Target: Response regulatory domain-containing protein, from Cyanophyceae: MMSKKILVVDDDEAIREVIKSCLEELAAWEVLLAASGLEGLRIANSEPLDAILLDISMPEMNGIEMLRKLQENYPAREIPVFLLTGRVLSGDRQPFLQLPQVVGVIVKPFNAIKLVEQVAHCLGWKLEFL

Starting design, a nanobody, with residues numbered sequentially: QVQLVESGGGLVQVGGSLRLSCVVSGSIPSDSYMGWYRQAPGKRREMVADIGYDGSTAYAGSVKGRFTISRDNAKKTSYLQMNNVKPEDTGVYYCRLLKESAYWGQGTQVTVSS

Predicted complex (target, then binder):
């Protein structure tokens, strides 16, 4: 059984570590971490990712540019993207929401089990306990 | 479980009009986004228009002034009114509902003929 490889991009170290722990412990997925869109792009260019969890709640992250550059480098391959946000997205126009590769939105704070279940459900992945 | 069904596609002459509908089965979250996307043969699926639960809208530059998106939350339906259609509007049109998860319809074909 092949493990899933997920990149988490969030400038908050505590959030990155919590998400990593949740995904590794509950689902046995491999998690890579990036603190910025630039770091995320470098990792995505060198690793065969199955999904990206991208925080859009921080104004200093250039995540949309990361996603655009990934599309330029690998135009035949779209990596599914989950958006992480500290706000319920109502009435606000967010460029990320328009991207067809966005498969879900996770509002912080999140429940660890629900996070894993939501990711698996949206991507059609099965959760198995070994 | 949420299902989306598009309807209203078909053949339309250049300069003509067509109205697409997307009906959602299940509950629509109050802060969900509904959108229309299209895919021409050999091209990526692209955004055409989207609309928030509050009625706020956005459009692709290629359709501004010609297409109008609307939603009826009571009927769980979004609409895409396509006016003054052009050959480049040909493609499969998909509706999307986005909240915690993205849900897509099966698509409806629009073919613009001269």
């Amino acid at each position: 059984m092949m493990s899933k490889k997920i990149l988490v991009v969030d400038d908050d170290e505590a959030i990155r570590e919590v998400i990593k722990s949740c995904l590794e412990e509950l689902a046995a997925w491999e998690v890579l971490l990036a603190a910025s869109g630039l770091e995320g792009l470098r990792i995505a260019n060198s690793e065969p990712l199955d999904a990206i969890l991208l925080d859009i709640s921080m104004p200093e992250m250039n995540g949309i540019e990361m996603l655009r550059k990934l599309q330029e480098n690998y135009p035949a391959r779209e990596i599914p993207v989950f958006l992480l946000t500290g706000r319920v997205l109502s009435g606000d126009r967010q460029p990320f929401l328009q991207l067809p590769q966005v498969v879900g939105v996770i509002v912080k704070p999140f429940n660890a089990i629900k996070l894993v279940e939501q990711v698996a459900h949206c991507l059609g992945w099965k959760l198995e306990f070994l | 479980q949420v299902q989306l069904v598009e309807s209203g596609g078909g053949l339309v002459q250049v300069g003509g009009s067509l109205r697409l509908s997307c009906v959602v089965s299940g509950s629509i979250p109050s802060d969900s986004y509904m959108g229309w996307y299209r895919q021409a043969p050999g091209k990526r699926r692209e955004m055409v228009a989207d609309i928030g639960y509050d009625g706020s809208t956005a459009y692709a530059g290629s359709v501004k002034g010609r297409f109008t998106i609307s939603r009826d939350n009571a009927k769980k339906t979004s609409y895409l009114q396509m006016n003054n259609v052009k050959p480049e509007d040909t493609g499969v049109y998909y509706c999307r509902l986005l909240k915690e998860s993205a849900y897509w319809g099966q698509g409806t074909q629009v073919t613009v003929s001269s």

All structures and binding outcomes described here are computed from models, and none has been tested in the laboratory.

Step 1: G52D and L98E

Problem: The starting design is the first incumbent. Can it take an acid at two places at once, with G52D in CDR2 and L98E in CDR3?

Solution: No, the pair is predicted to bind much more weakly, and the incumbent stays. In the incumbent, the binder's G52 only grazes the target's R93, while L98 lies against a greasy patch formed by the target's L97, V102 and V105. The model finds no dependable placement for the double variant, so no new contacts can be read. A likely reason is that a charged glutamate suits that greasy patch poorly, though the two changes are not separated.

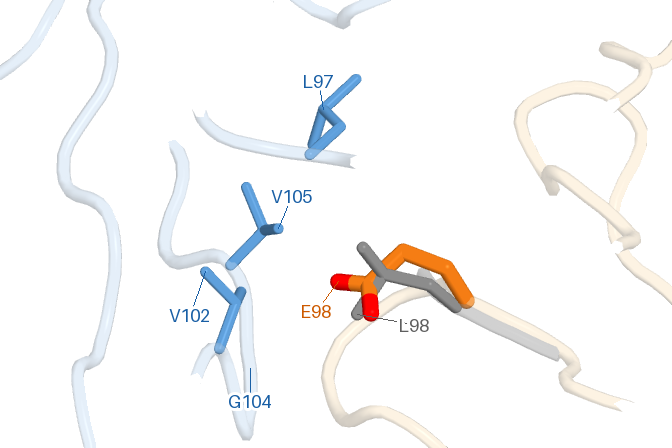
L98E laid onto the earlier design's pose, near the target's L97, V102, G104 and V105, with the old side chain gray, the new one orange and the target's residues blue. In every panel, a dashed line is a polar contact in that particular model; the discussion ignores those that don't recur across predictions.

Step 2: S101G and A102T

Problem: Two small neighbors in CDR3 change together: S101G removes a side chain, and A102T adds a slightly larger, polar one. Does the loop tolerate this?

Solution: Computed binding goes down sharply, so neither change is kept. In the incumbent, S101 lightly touches the target's V103, G104, H121 and C122. A102 pairs backbone to backbone with the target's V103 and also rests against it. The variant has no reliable modeled pose, and the contacts cannot say which change does the damage.

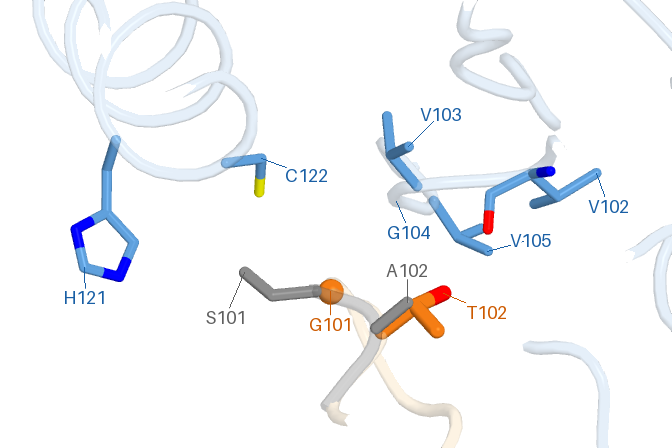
S101G and A102T laid onto the earlier design's pose, near the target's V102, V103, G104, V105, H121 and C122.

Step 3: S56I and S101A

Problem: What if two serines become nonpolar, with S56I in CDR2 and S101A in CDR3?

Solution: This pair outperforms the incumbent in silico and replaces it, so both changes are carried forward. The direct contacts shift only a little. Residue 56 moves from light contact with the target's G91 and R93 to light contact with Q94, and A101 keeps its touch on V103, G104 and C122 but loses H121. Elsewhere, the side chain of the binder's Y33 now hydrogen-bonds to the backbone of the target's S90. These small shifts do not fully explain the gain, and credit cannot be divided between the two changes.

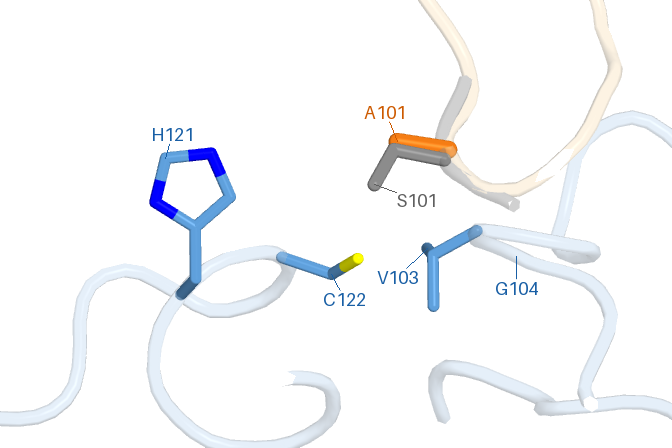
S101A beside the target's V103, G104, H121 and C122.

Step 4: L98F and A102Y

Problem: Does CDR3 have room for two aromatic rings, L98F and A102Y?

Solution: The predicted loss is large, and the incumbent holds. Before the changes, L98 sits against the target's L97, V102 and V105, and A102 pairs with the backbone of V103. Afterwards the model cannot settle the binder on the target with any confidence. Both new side chains are much bulkier than the old ones, so crowding is a reasonable inference, but either change could be responsible.

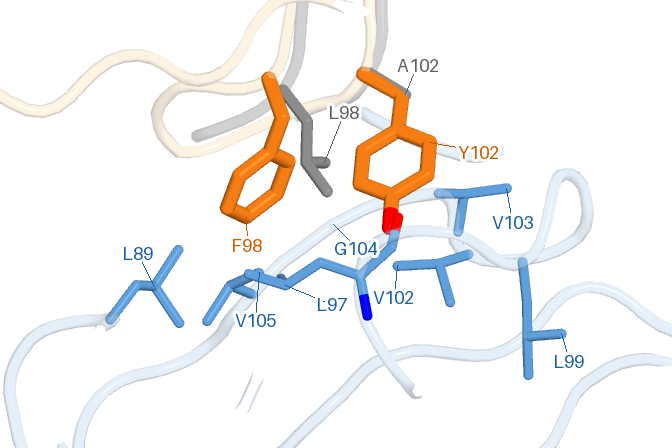
L98F and A102Y laid onto the earlier design's pose, near the target's L89, L97, L99, V102, V103, G104 and V105.

Step 5: Y33K and E100F

Problem: Y33K puts a positive charge in CDR1 in place of an aromatic ring, while E100F does nearly the reverse in CDR3. Can the interface absorb both?

Solution: Predicted affinity decreases greatly, and both changes are dropped. In the incumbent, Y33 lies against the target's S90 and L97, and its side chain hydrogen-bonds to the backbone of S90. E100 works through its own backbone, which bonds to the backbone of V105 and to Q118. No trustworthy pose emerges for the variant. Lysine has no ring to lay against L97, which may contribute, but E100F is a second suspect.

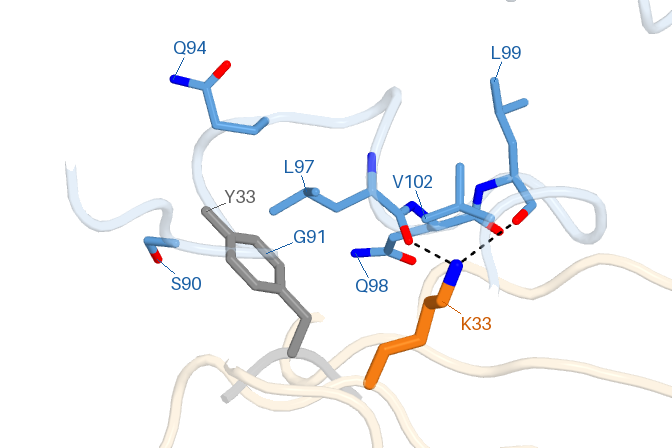
Y33K near the target's S90, G91, Q94, L97, Q98, L99 and V102.

Step 6: Y33R and A102G

Problem: Would arginine, longer and able to form more hydrogen bonds than lysine, serve at position 33 in CDR1? Y33R is tried along with A102G in CDR3.

Solution: The pair underperforms the incumbent in silico by a wide margin, and the incumbent is unchanged. At stake are Y33's contacts with the target's S90 and L97, and A102's backbone pairing and side-chain contact with V103. The model offers no firm pose to show what replaces them. Arginine, like lysine, lacks an aromatic ring, while glycine lacks even alanine's small methyl group; the result does not tell these losses apart.

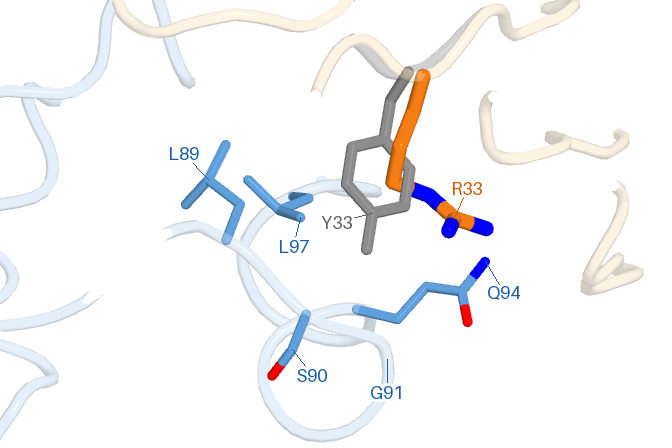
Y33R laid onto the earlier design's pose, near the target's L89, S90, G91, Q94 and L97.

Step 7: D31Y and D50W

Problem: Two aspartates give way to aromatics, D31Y in CDR1 and D50W in CDR2. Is large, flat surface worth more here than negative charge?

Solution: Not by this estimate, which puts the variant far behind the incumbent. D31 rests on the target's V88, and D50 lightly touches Q94 and Q98, two polar residues on a helix. With both aromatics in place, the modeled complex is too uncertain to interpret. Tryptophan is far larger than aspartate and carries no charge, so it may suit the spot beside Q94 and Q98 badly, but D31Y shares the blame until tested alone.

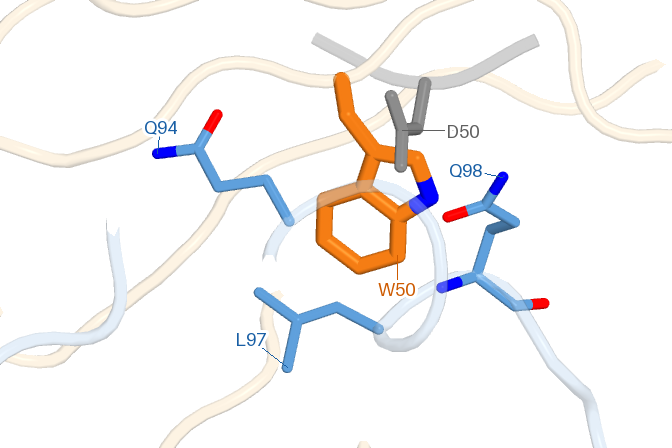
D50W near the target's Q94, L97 and Q98.

Step 8: L98G and A101I

Problem: Can bulk move along CDR3, with L98G taking it away and A101I adding it three residues later?

Solution: The variant is predicted to bind much more weakly, so L98 and A101 remain. L98 fills space against the target's L97, V102 and V105, whereas A101 makes only slight contact with V103, G104 and C122. The model gives no dependable pose for the new arrangement. Glycine has no side chain to cover the greasy patch, a plausible cause that the added isoleucine prevents us from isolating.

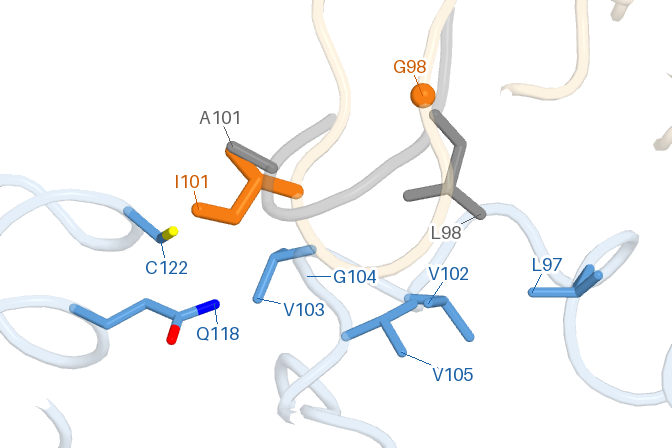
L98G and A101I laid onto the earlier design's pose, near the target's L97, V102, V103, G104, V105, Q118 and C122.

Step 9: L98Y and A101I

Problem: With A101I again present, does a large aromatic, L98Y, do better at position 98 in CDR3?

Solution: Computed binding again falls a long way, and the incumbent stays. The contacts at risk are the same: L98 against the target's L97, V102 and V105, and A101 close to V103, G104 and C122. Once more the model cannot place the variant reliably. Tyrosine is larger than leucine and brings a polar hydroxyl to a greasy patch, which may count against it, though A101I is present in both attempts.

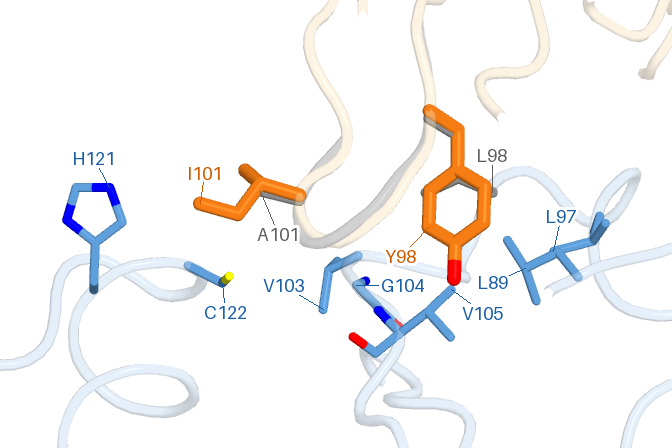
L98Y and A101I laid onto the earlier design's pose, near the target's L89, L97, V103, G104, V105, H121 and C122.

Step 10: R96I and E100F

Problem: What happens when CDR3 gives up two charged side chains for greasy ones, R96I and E100F?

Solution: A large predicted loss follows, and neither change is adopted. The side chain of R96 hydrogen-bonds to the backbone of the target's L97 and L99, and isoleucine's side chain cannot form such bonds. That is a sensible partial explanation. E100 is harder to read, because its listed bonds to V105 and Q118 come from its backbone, and the variant has no reliable pose to show whether they survive.

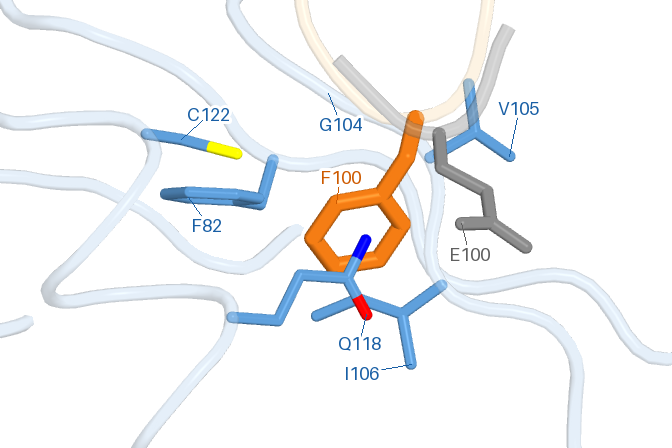
E100F laid onto the earlier design's pose, near the target's F82, G104, V105, I106, Q118 and C122.

Step 11: Y33I and R96K

Problem: Is a greasy side chain enough at position 33 in CDR1, and a positive charge enough at position 96 in CDR3? Y33I and R96K ask both at once.

Solution: The answer for the pair is a steep drop in predicted affinity, leaving the incumbent in place. Y33 contacts the target's S90 and L97 and bonds to the backbone of S90; R96 bonds to the backbone of L97 and L99. The new pose is too uncertain to compare. Isoleucine loses both the ring and the hydroxyl of tyrosine, which may matter, but R96K could be equally at fault.

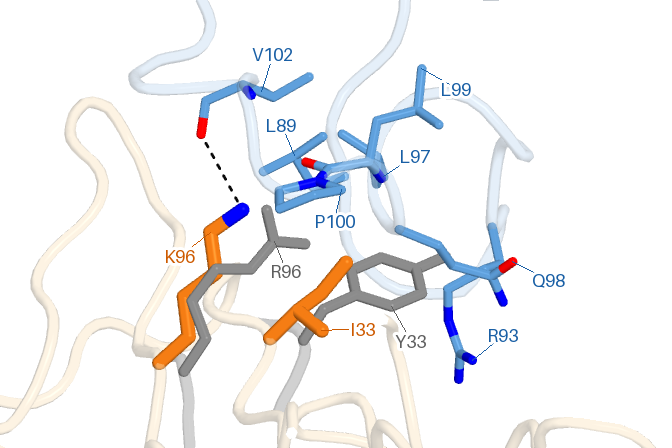
Y33I and R96K near the target's L89, R93, L97, Q98, L99, P100 and V102.

Step 12: A58L and L98T

Problem: A58L enlarges a CDR2 side chain, while L98T makes a CDR3 one smaller and more polar. Does the exchange pay?

Solution: It does not: the variant is predicted to be far worse than the incumbent. A58 sits against the target's Q94, and L98 covers L97, V102 and V105. No confident arrangement replaces these contacts. Threonine offers less greasy surface than leucine, a likely handicap at position 98, although the effect of A58L is not known separately.

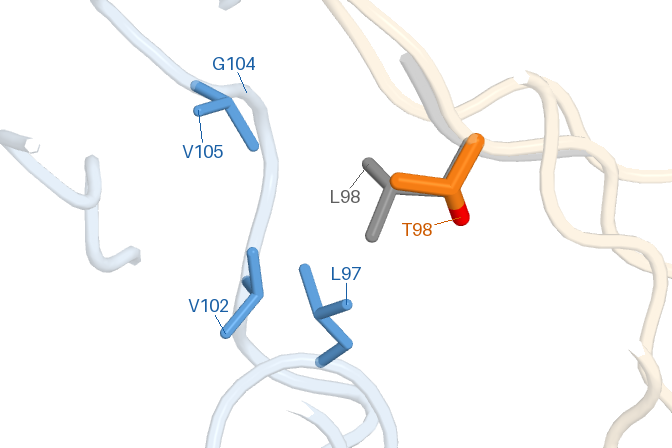
L98T laid onto the earlier design's pose, near the target's L97, V102, G104 and V105.

Step 13: D31I

Problem: A single change in CDR1, D31I, swaps a negative charge for a greasy side chain. Is the charge needed?

Solution: Apparently not, as the variant is predicted to bind more tightly and becomes the incumbent, carrying D31I forward. Curiously, D31 rests against the target's V88, while I31 has no lasting contact with the target at all. The one new contact lies elsewhere, where the backbone of the binder's I56 hydrogen-bonds to the target's Q94. The change itself earns the gain, but the contacts do not show how.

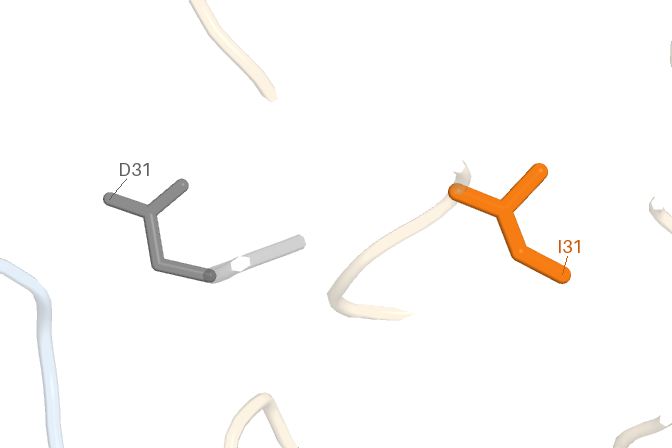
D31I with the old binder laid onto the new pose, where no target residue is close enough to be drawn.

Step 14: D50N

Problem: D50N, in CDR2, keeps nearly the same size and shape but removes the negative charge. Does that matter?

Solution: It matters a great deal in the computation, which predicts much weaker binding, so D50 stays. In the incumbent, D50 hydrogen-bonds to the target's Q94 and Q98 and lies against both. With asparagine, the model loses confidence in the whole pose. Since this change stands alone and size barely differs, the missing charge is the natural suspect.

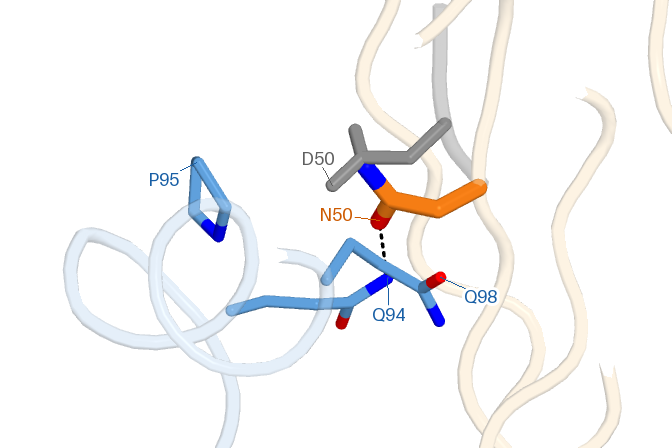
D50N near the target's Q94, P95 and Q98.

Step 15: I51L and A58T

Problem: Two modest changes in CDR2 come together: I51L reshapes a greasy side chain, and A58T adds a hydroxyl. Do they help?

Solution: They bring a predicted gain, and both join the new incumbent. I51 has only a faint touch on the target's Q94, and L51 has no steady contact. A58 grazes Q94 and Q98, whereas T58 hydrogen-bonds to Q94. A polar side chain facing a polar glutamine is a plausible source of the improvement, but I51L has not been ruled out as a contributor.

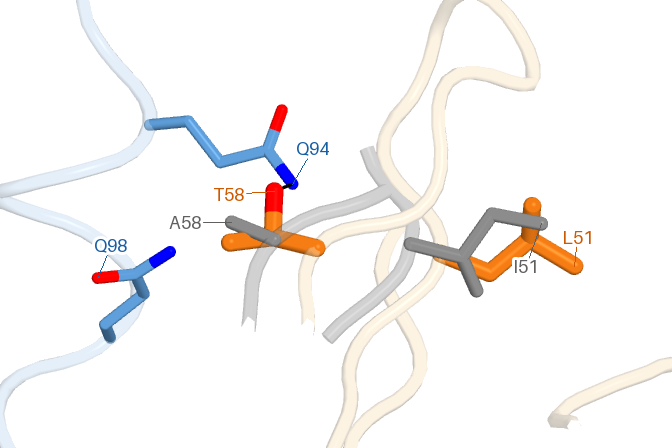
I51L and A58T near the target's Q94 and Q98.

Step 16: Y33W and I56K

Problem: Can a different aromatic replace tyrosine in CDR1, with Y33W, while I56K adds a positive charge in CDR2?

Solution: The pair is predicted to bind much more weakly, and the incumbent is kept. Here the contacts can be compared. W33 still lies against the target's L97 and Q98, as Y33 does, and even gains a hydrogen bond to Q94. K56 loses I56's light touch on Q94. Elsewhere, D50 loses its hydrogen bond to and contact with Q94, and R44 in the framework no longer rests on Q71. Those losses may outweigh the new bond, but the fault cannot be assigned to either change.

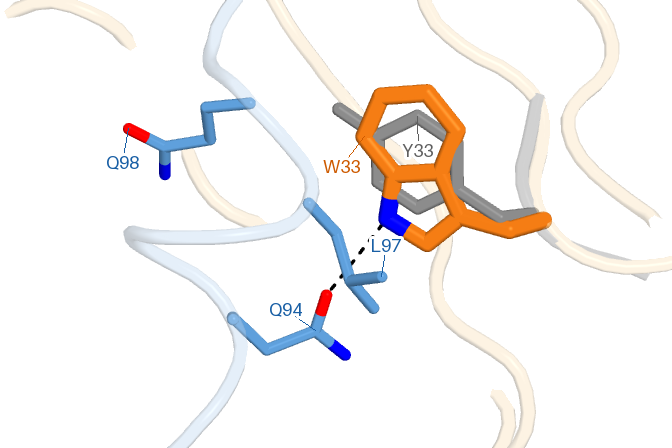
Y33W near the target's Q94, L97 and Q98.

The overall best is therefore the incumbent from step 15, carrying D31I, I51L, S56I, A58T and S101A, and it is predicted to bind far more tightly than the starting design.

Final design: QVQLVESGGGLVQVGGSLRLSCVVSGSIPSISYMGWYRQAPGKRREMVADLGYDGITTYAGSVKGRFTISRDNAKKTSYLQMNNVKPEDTGVYYCRLLKEAAYWGQGTQVTVSS

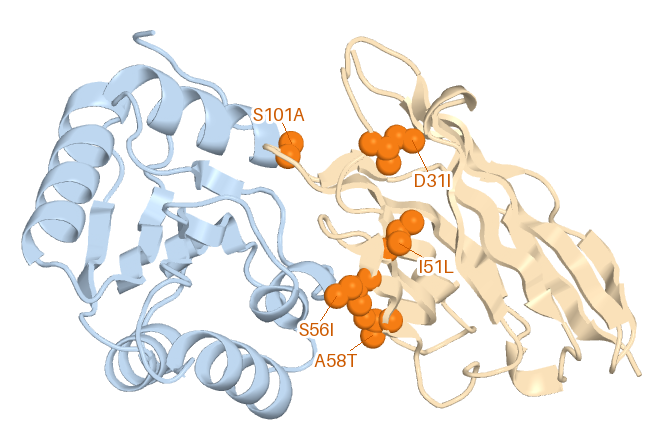
The whole final complex, with the target pale blue, the binder pale orange and the side chains that differ from the start shown as orange spheres.

What this target wants from a binder

The predictions favor a greasy, mid-sized side chain at position 98, set against the target's L97, V102, G104 and V105. Leucine stays, while acidic, aromatic, small polar and absent side chains all accompany large losses, though always beside a second change.

Position 50 gives the clearest lesson: keep aspartate, facing the target's Q94 and Q98. Removing its charge alone is predicted to be very costly.

Position 33 favors tyrosine, with its ring against the target's L97 and Q98. Lysine, arginine, isoleucine and tryptophan all fare much worse, again only in pairs. Arginine at 96 also looks worth keeping for its bonds to the backbone of the target's L97, L99 and V102; isoleucine and lysine both fail in company.

In CDR3, K99, E100 and A102 hold the target's edge at V103 and V105 largely through their backbones. Keeping A102 is the cautious choice, since glycine, threonine and tyrosine all appear in failed pairs. Alanine at 101 sits in a successful pair, while glycine and isoleucine there do not.

Around the rim, threonine at 58 can bond to Q94, and isoleucine is favored over aspartate at 31 for reasons the contacts leave open. Above all, the predictions advise against placing charge or extra bulk in the greasy center, or giving up the negative charge at position 50.